The target is the anti-sigma factor antagonist from Nocardioides, or possibly one domain of it.

Target sequence: MDGFRPDHGPLSAAVDLRAWSGADVVPSVDVHFFWLGSWTIVRVVGEMDIQARELIDRRLDGEVGHLVFELDGVTFMDACGLGVLLDRLRRAREADGVVYLVAPSAPVLRLLELTDSARLFPPIVAADRAVAFLQAADPWTVF

Starting minibinder: QYFAKFEPLPGDGWARLSVYDEDGEVVETIPEKVRTAEDIEEAIASLRKIKEENEKRPDDAKSRSIVFALRYFIAFLELRLARL

A model of the two together, with the target as the first chain:
Amino acid sequence: MDGFRPDHGPLSAAVDLRAWSGADVVPSVDVHFFWLGSWTIVRVVGEMDIQARELIDRRLDGEVGHLVFELDGVTFMDACGLGVLLDRLRRAREADGVVYLVAPSAPVLRLLELTDSARLFPPIVAADRAVAFLQAADPWTVF
Amino acid sequence: QYFAKFEPLPGDGWARLSVYDEDGEVVETIPEKVRTAEDIEEAIASLRKIKEENEKRPDDAKSRSIVFALRYFIAFLELRLARL
């Protein structure tokens, strides 16, 4: 019974919540990052929620360039996920950058429509046209 | 969690994809020669094979990151080739 001591274990965990929470969090989302010159491409697969926000914020940190969010694999999105998109849009605009949304899934589109947020972004880009937005730049001259 | 960075090296006629772990250490490097149209065609063929091999490991986070990054790497080489 040493592994379970109700008053001792919970109080110890509560004191160290920050470290314990970080260790116990199991991501319900797969986030991919690809850096290309001043562009960062972020693909989100799964649930775009507080866990996704933490992963994206940690990796992007103070970056303020141009962003592309590939959202075709998003199965669920809540206010925290929308907050990521809006925060990154704000930061990009402050640096004369842009944020494009590529192929947002039905859950993403529903939340954007419900919150009237889609109009804050450039026109939504189809998946087969994501690379075409970068087509105007020769890869060798953009890098 | 892994992330990737594309590094064009135009003065050397090379391009490189580097894959990093969450600590920022390089765990994979995929260099390609890209000076001529023939180089680019060979690079595209090589990268498609690497992408296919990594697609066989969908449970591996590094492999998933490589597949994602190679989609863009191949697409940019195809754009370059079309402009020649």

All structures and binding outcomes here are computed predictions, and none has been measured.

With Q1D, the binder's predicted affinity for the target stays about where it was. Gln1 only grazes the target's Val31, Phe33, Leu55 and Arg59, whereas Asp1 forms a salt bridge with Arg59. An ion pair at a chain end may be too exposed to add much. The starting design remains the template, the best design so far, on which each new mutant is built.

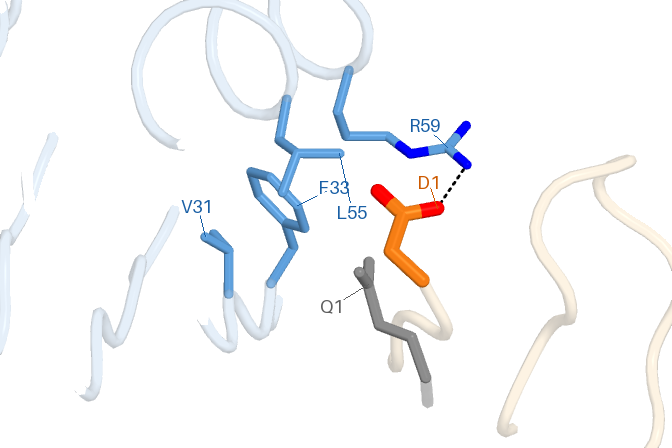
Q1D beside the target's Val31, Phe33, Leu55 and Arg59, with the old side chain gray, the new one orange and target residues blue. In every panel, a dashed line is a polar contact in that particular model; the text goes by what most predictions agree on, which may be fewer bonds.

The model says P10G leaves the interface essentially intact. Neither proline nor glycine at this loop position makes lasting contact with the target, so there seems to be little to gain or lose. Pro10 stays.

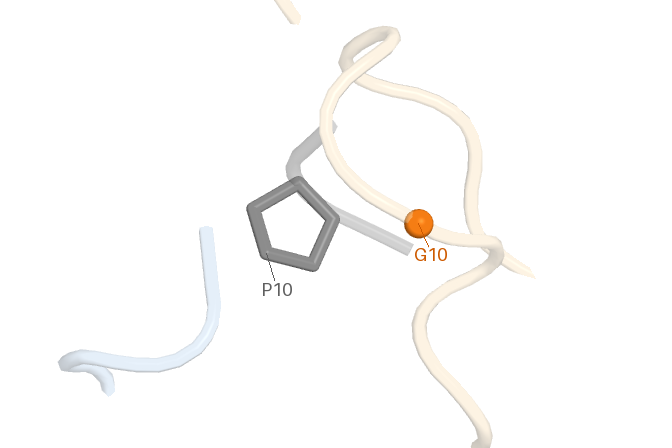
P10G, with the old binder laid onto the new pose and no target residue near enough to draw.

The binder bearing F3I is predicted to engage the target about as tightly as the template does. Phe3, in the binder's first strand, rests against the target's Phe33, Trp35 and Arg59. Isoleucine gives up Phe33, while the binder's Tyr72 and Arg83 pick up the target's Leu134 and Gln135. These changes may offset one another, and the replacement is not kept.

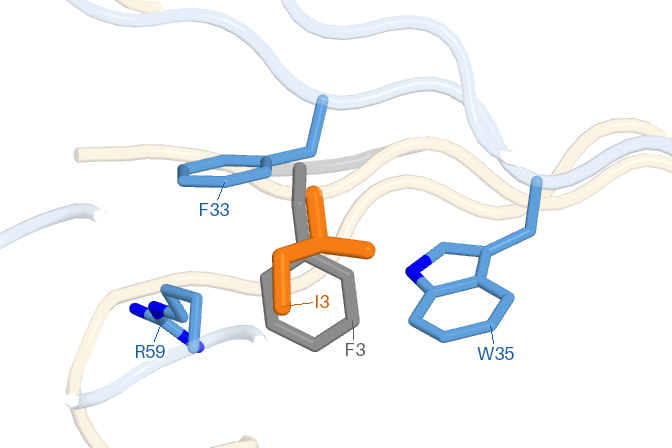
F3I with the target's Phe33, Trp35 and Arg59.

When R71K modifies the binder's second helix, computed affinity holds steady. Arg71 forms a salt bridge with the target's Glu70 but sits near the like-charged Arg43. Lysine keeps the bridge without that close approach, and the binder's Gln1 gains hydrogen bonds to the backbone of the target's Val29 and Val31. These apparent gains bring no clear benefit, so Arg71 stays.

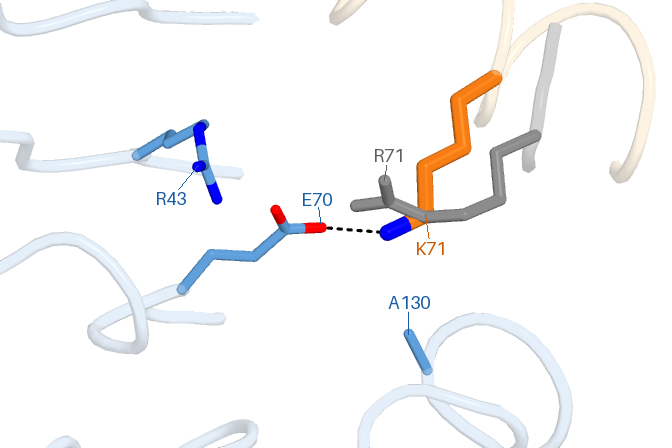
R71K with the target's Arg43, Glu70 and Ala130.

In mutant F76L, predicted target binding is enhanced. Phe76, also in the second helix, only brushes the target's Val131 and Leu134, whereas leucine settles against Leu36 and Trp140. The smaller, branched side chain probably fits this hydrophobic patch better than a rigid ring does. This mutant becomes the template.

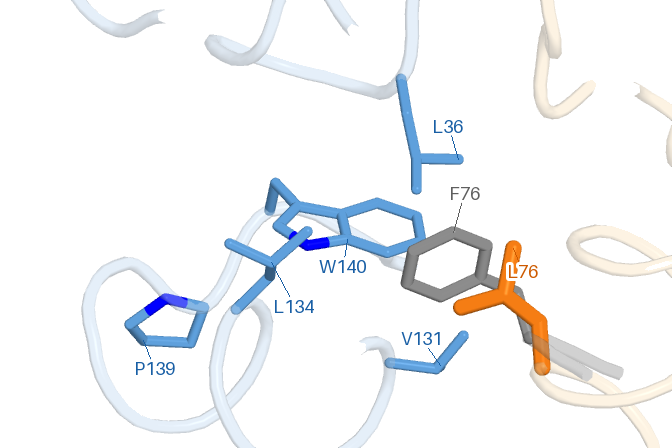
F76L with the target's Leu36, Val131, Leu134, Pro139 and Trp140.

Within the binder, the F73W change does not appreciably alter expected affinity. Neither ring at this helical position stays in touch with the target. Elsewhere, the binder's Leu76 reaches the target's Gln135 and its Arg80 hydrogen-bonds to the backbone of Val142, but its Phe6 loses Trp140. The template is unchanged.

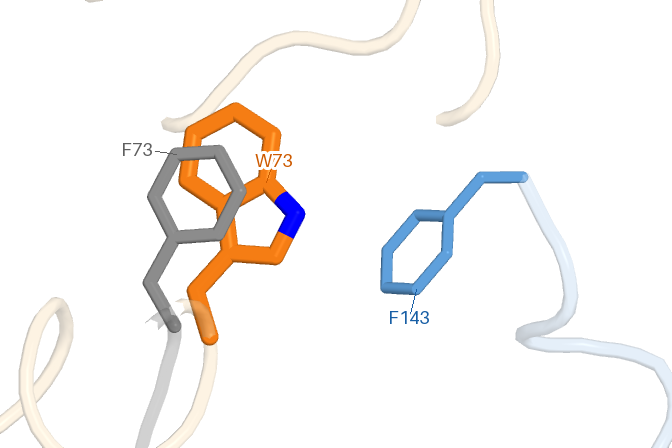
F73W with the target's Phe143.

With K5R, modelled affinity stays about the same. Lysine and arginine both lie against the target's Trp35 from the first strand. Each offers a long, positively charged side chain to the indole ring, which may make them interchangeable here. Lys5 is retained.

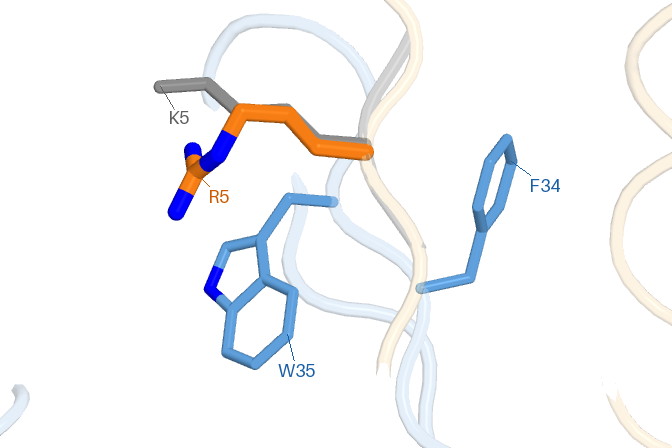
K5R with the target's Phe34 and Trp35.

The model says A4S strengthens the interface. Serine keeps alanine's backbone hydrogen bonds to the target's Phe33 and Trp35, which pair the binder's first strand with a target strand. The gains lie farther away: the binder's Pro8 and Pro10 meet the target's Val142, and the backbone of its Leu76 hydrogen-bonds to Trp140. The target's C-terminal end may be better seated, though the contacts do not show how serine would cause that. The template now carries F76L and A4S.

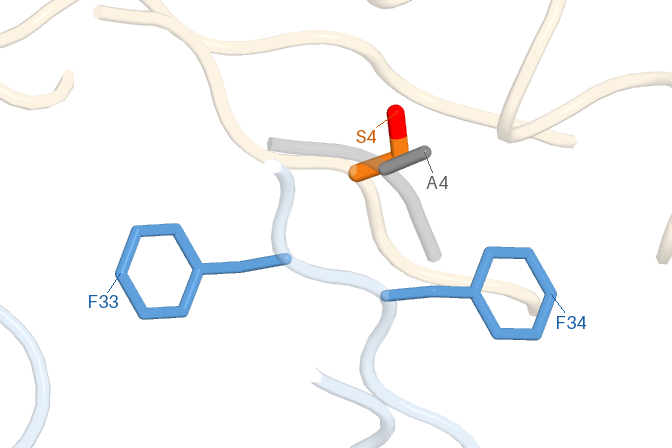
A4S with the target's Phe33 and Phe34.

The binder bearing P8I is expected to hold the target less tightly than the template does. Pro8, in the first strand, touches the target's Val142 and Phe143, while isoleucine meets Pro139 and Trp140 instead. The binder's Phe6 and Ala15 lose Trp140, and its Pro10 loses Val142. The bulkier side chain seems to displace the target's tail from its other partners, and Pro8 stays.

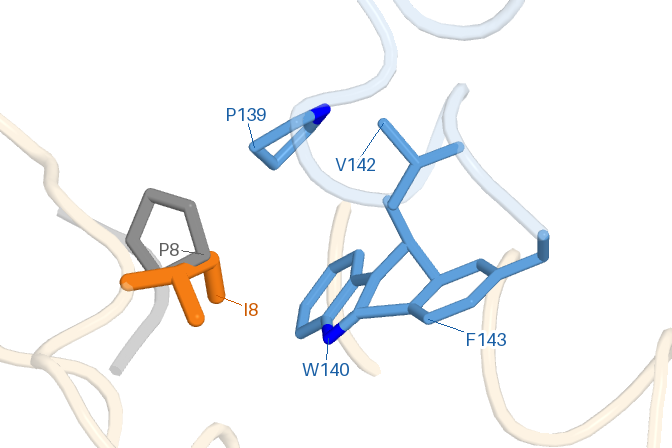
P8I with the target's Pro139, Trp140, Val142 and Phe143.

When F6L modifies the same strand, predicted affinity falls. Leucine preserves the backbone pairing with the target's Trp35 and the contacts with Phe34, Leu36 and Trp140, but no longer reaches Pro139. The binder's Pro10 and Val34 also lose contacts with the target's tail. The larger ring probably helps hold that tail in place, so Phe6 is kept.

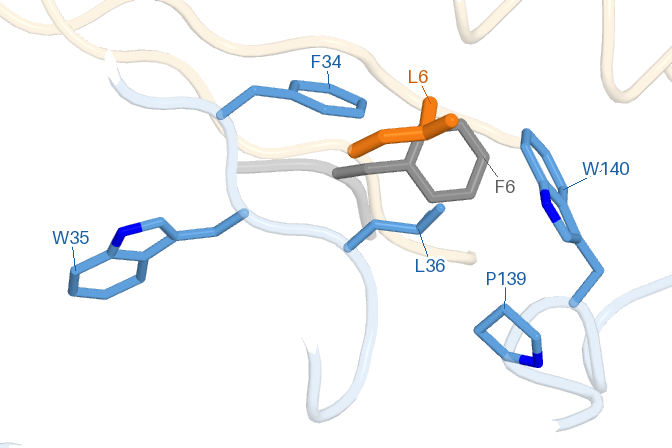
F6L with the target's Phe34, Trp35, Leu36, Pro139 and Trp140.

In mutant F68M, computed binding is greatly diminished. From the second helix, Phe68 spreads across the target's sheet, touching His32, Phe33, Phe34, Ile41 and Arg43. Methionine retains only His32 and Arg43, and the binder's Ala15 and Val34 lose the target's Trp140. A slim, flexible chain apparently cannot cover this surface as a flat ring does. The replacement is dropped.

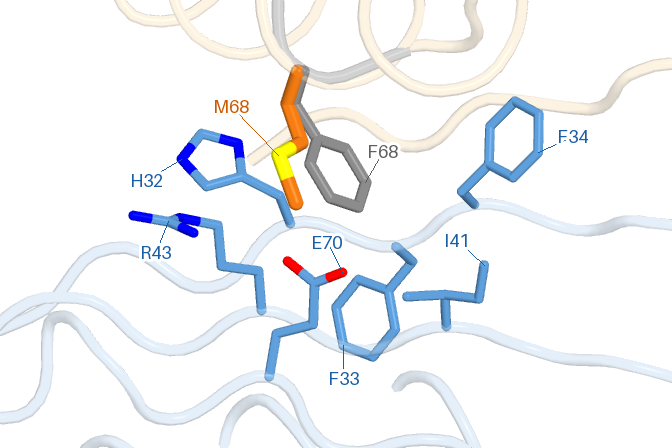
F68M with the target's His32, Phe33, Phe34, Ile41, Arg43 and Glu70.

The R80E change sharply decreases the binder's predicted affinity. Arg80, late in the second helix, lies against the target's Trp140 and Phe143, and glutamate keeps only Phe143. The binder's Pro8, Pro10 and Val34 lose tail contacts too. Arginine's flat, positive end suits aromatic rings, an advantage that a shorter, negative side chain presumably forfeits. Arg80 stays.

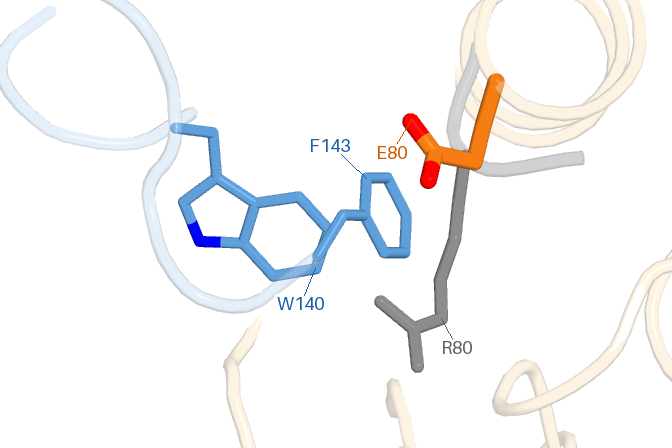
R80E with the target's Trp140 and Phe143.

With A69P, modelled affinity falls. Ala69 touches the target's Phe34, and proline adds His32, but the binder sits differently on the target. New contacts, including backbone pairing between its Tyr2 and the target's Phe33, come as its Lys5 loses Trp35 and its Phe6 loses Pro139. Proline lacks the amide hydrogen needed within a helix and may distort this one. The template stands.

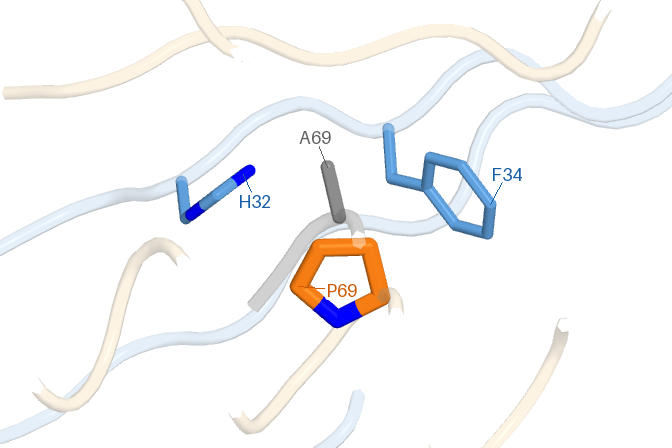
A69P with the target's His32 and Phe34.

The model says L79P greatly weakens the interface. Leu79 contacts the target's Leu134 and Gln135, and proline keeps only Gln135. The binder's Leu76 loses its backbone hydrogen bond to the target's Trp140, and its Phe6 leaves that ring. Lost hydrophobic surface and a disturbed second helix could both contribute. Leu79 is retained.

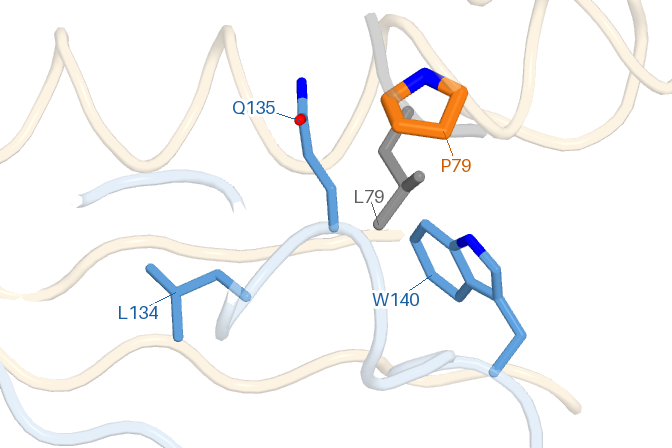
L79P with the target's Leu134, Gln135 and Trp140.

The binder bearing L17I is predicted to engage the target less tightly than the template does. Both isomers touch the target's Phe34 from the second strand, so the direct contact does not explain the result. The binder's Phe6 loses the target's Pro139 and its Arg80 loses Phe143, suggesting that the altered branching unsettles nearby packing. Leu17 stays.

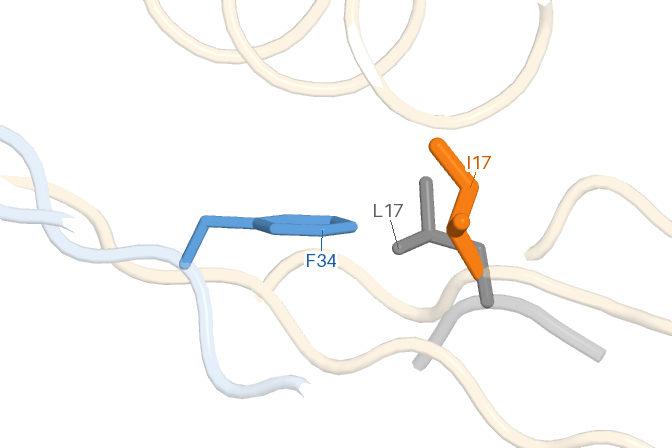
L17I with the target's Phe34.

When R80M modifies the binder, expected affinity drops steeply. Like glutamate, methionine keeps the target's Phe143 but loses Trp140, and the binder's Phe6 trades Pro139 and Trp140 for Phe143. Since a neutral chain also fares badly, negative charge alone is unlikely to explain R80E. Arginine's reach and charged end seem to matter, and it remains in the template.

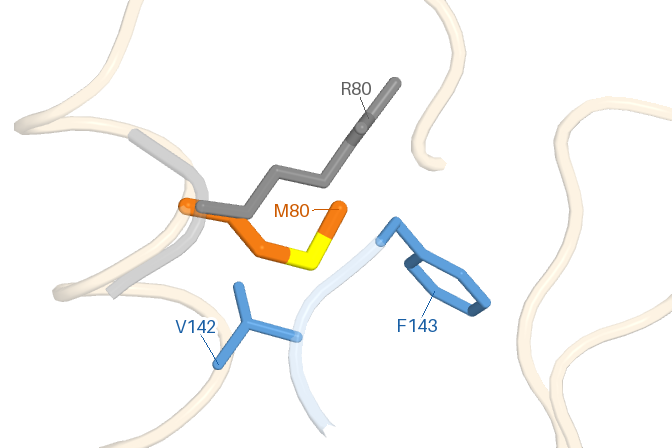
R80M with the target's Val142 and Phe143, the old binder laid onto the new pose.

In mutant A15L, predicted binding is much diminished. Ala15, in the second strand, touches the target's Trp140, whereas leucine meets Phe143 instead. The binder's Phe6 loses Pro139 and Trp140, and its Pro8 loses Val142. Alanine probably leaves room for the tryptophan that leucine takes away, so Ala15 is kept.

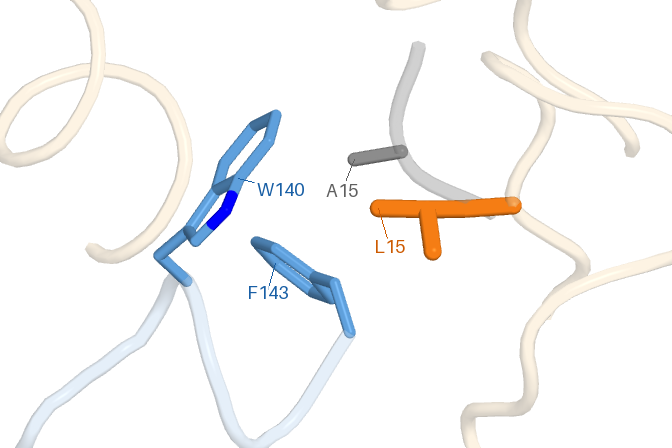
A15L with the target's Trp140 and Phe143.

Within the binder, the L76E change greatly decreases computed affinity. In the template, Leu76 nestles among the target's Phe34, Leu36, Leu134, Pro139 and Trp140. Glutamate hydrogen-bonds to Trp140 and touches Val142, but abandons the rest of that cluster, and the binder moves on the target. A carboxylate is likely too costly to bury here. With the earlier phenylalanine, this suggests the site needs both nonpolar character and the right shape. Leu76 stays.

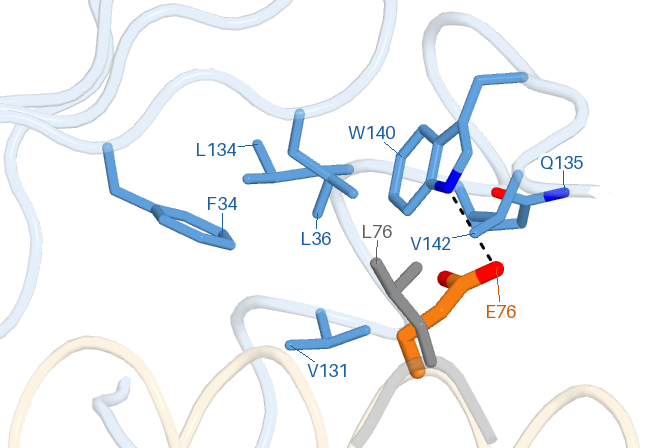
L76E with the target's Phe34, Leu36, Val131, Leu134, Gln135, Trp140 and Val142.

The best design overall carries F76L and A4S. It is predicted to bind far better than the starting design, and its interface is modelled with confidence.

Final sequence: QYFSKFEPLPGDGWARLSVYDEDGEVVETIPEKVRTAEDIEEAIASLRKIKEENEKRPDDAKSRSIVFALRYFIALLELRLARL

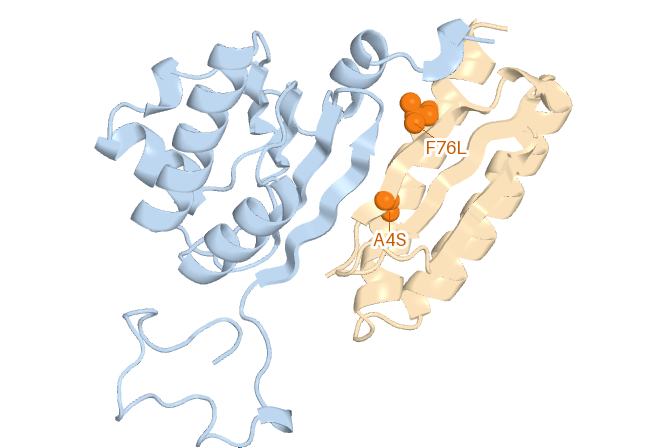
The final complex, with the target pale blue, the binder pale orange and the side chains that differ from the start shown as orange spheres.

For this target, the predictions favor a binder that pairs a strand with the target's Phe33 to Trp35, covers the neighboring sheet with a helix, and cradles the tail around Trp140. In the binder's first strand, they favor serine over alanine at position 4, an aromatic ring at 6 and proline at 8. In its second strand, position 15 does best with a small side chain and 17 with leucine. Along the helix, they favor a broad ring at 68, alanine at 69, leucine at 76 and 79, and arginine at 80 against the target's Trp140 and Phe143. The binder's Tyr72 also touches the target widely and hydrogen-bonds to its Glu70, but was never replaced.

Binder positions 1, 3, 5, 10, 71 and 73 tolerate the replacements tried, although Pro10 was tested before it gained its tail contacts. An added salt bridge at the edge brings no clear predicted gain. The predictions argue against proline within the second helix, an acid at 76, extra bulk at 8 or 15, and giving up Phe68 or Arg80. Most mutants predicted to bind more weakly lose some contact with the target's Trp140, which makes the surroundings of that ring especially worth preserving.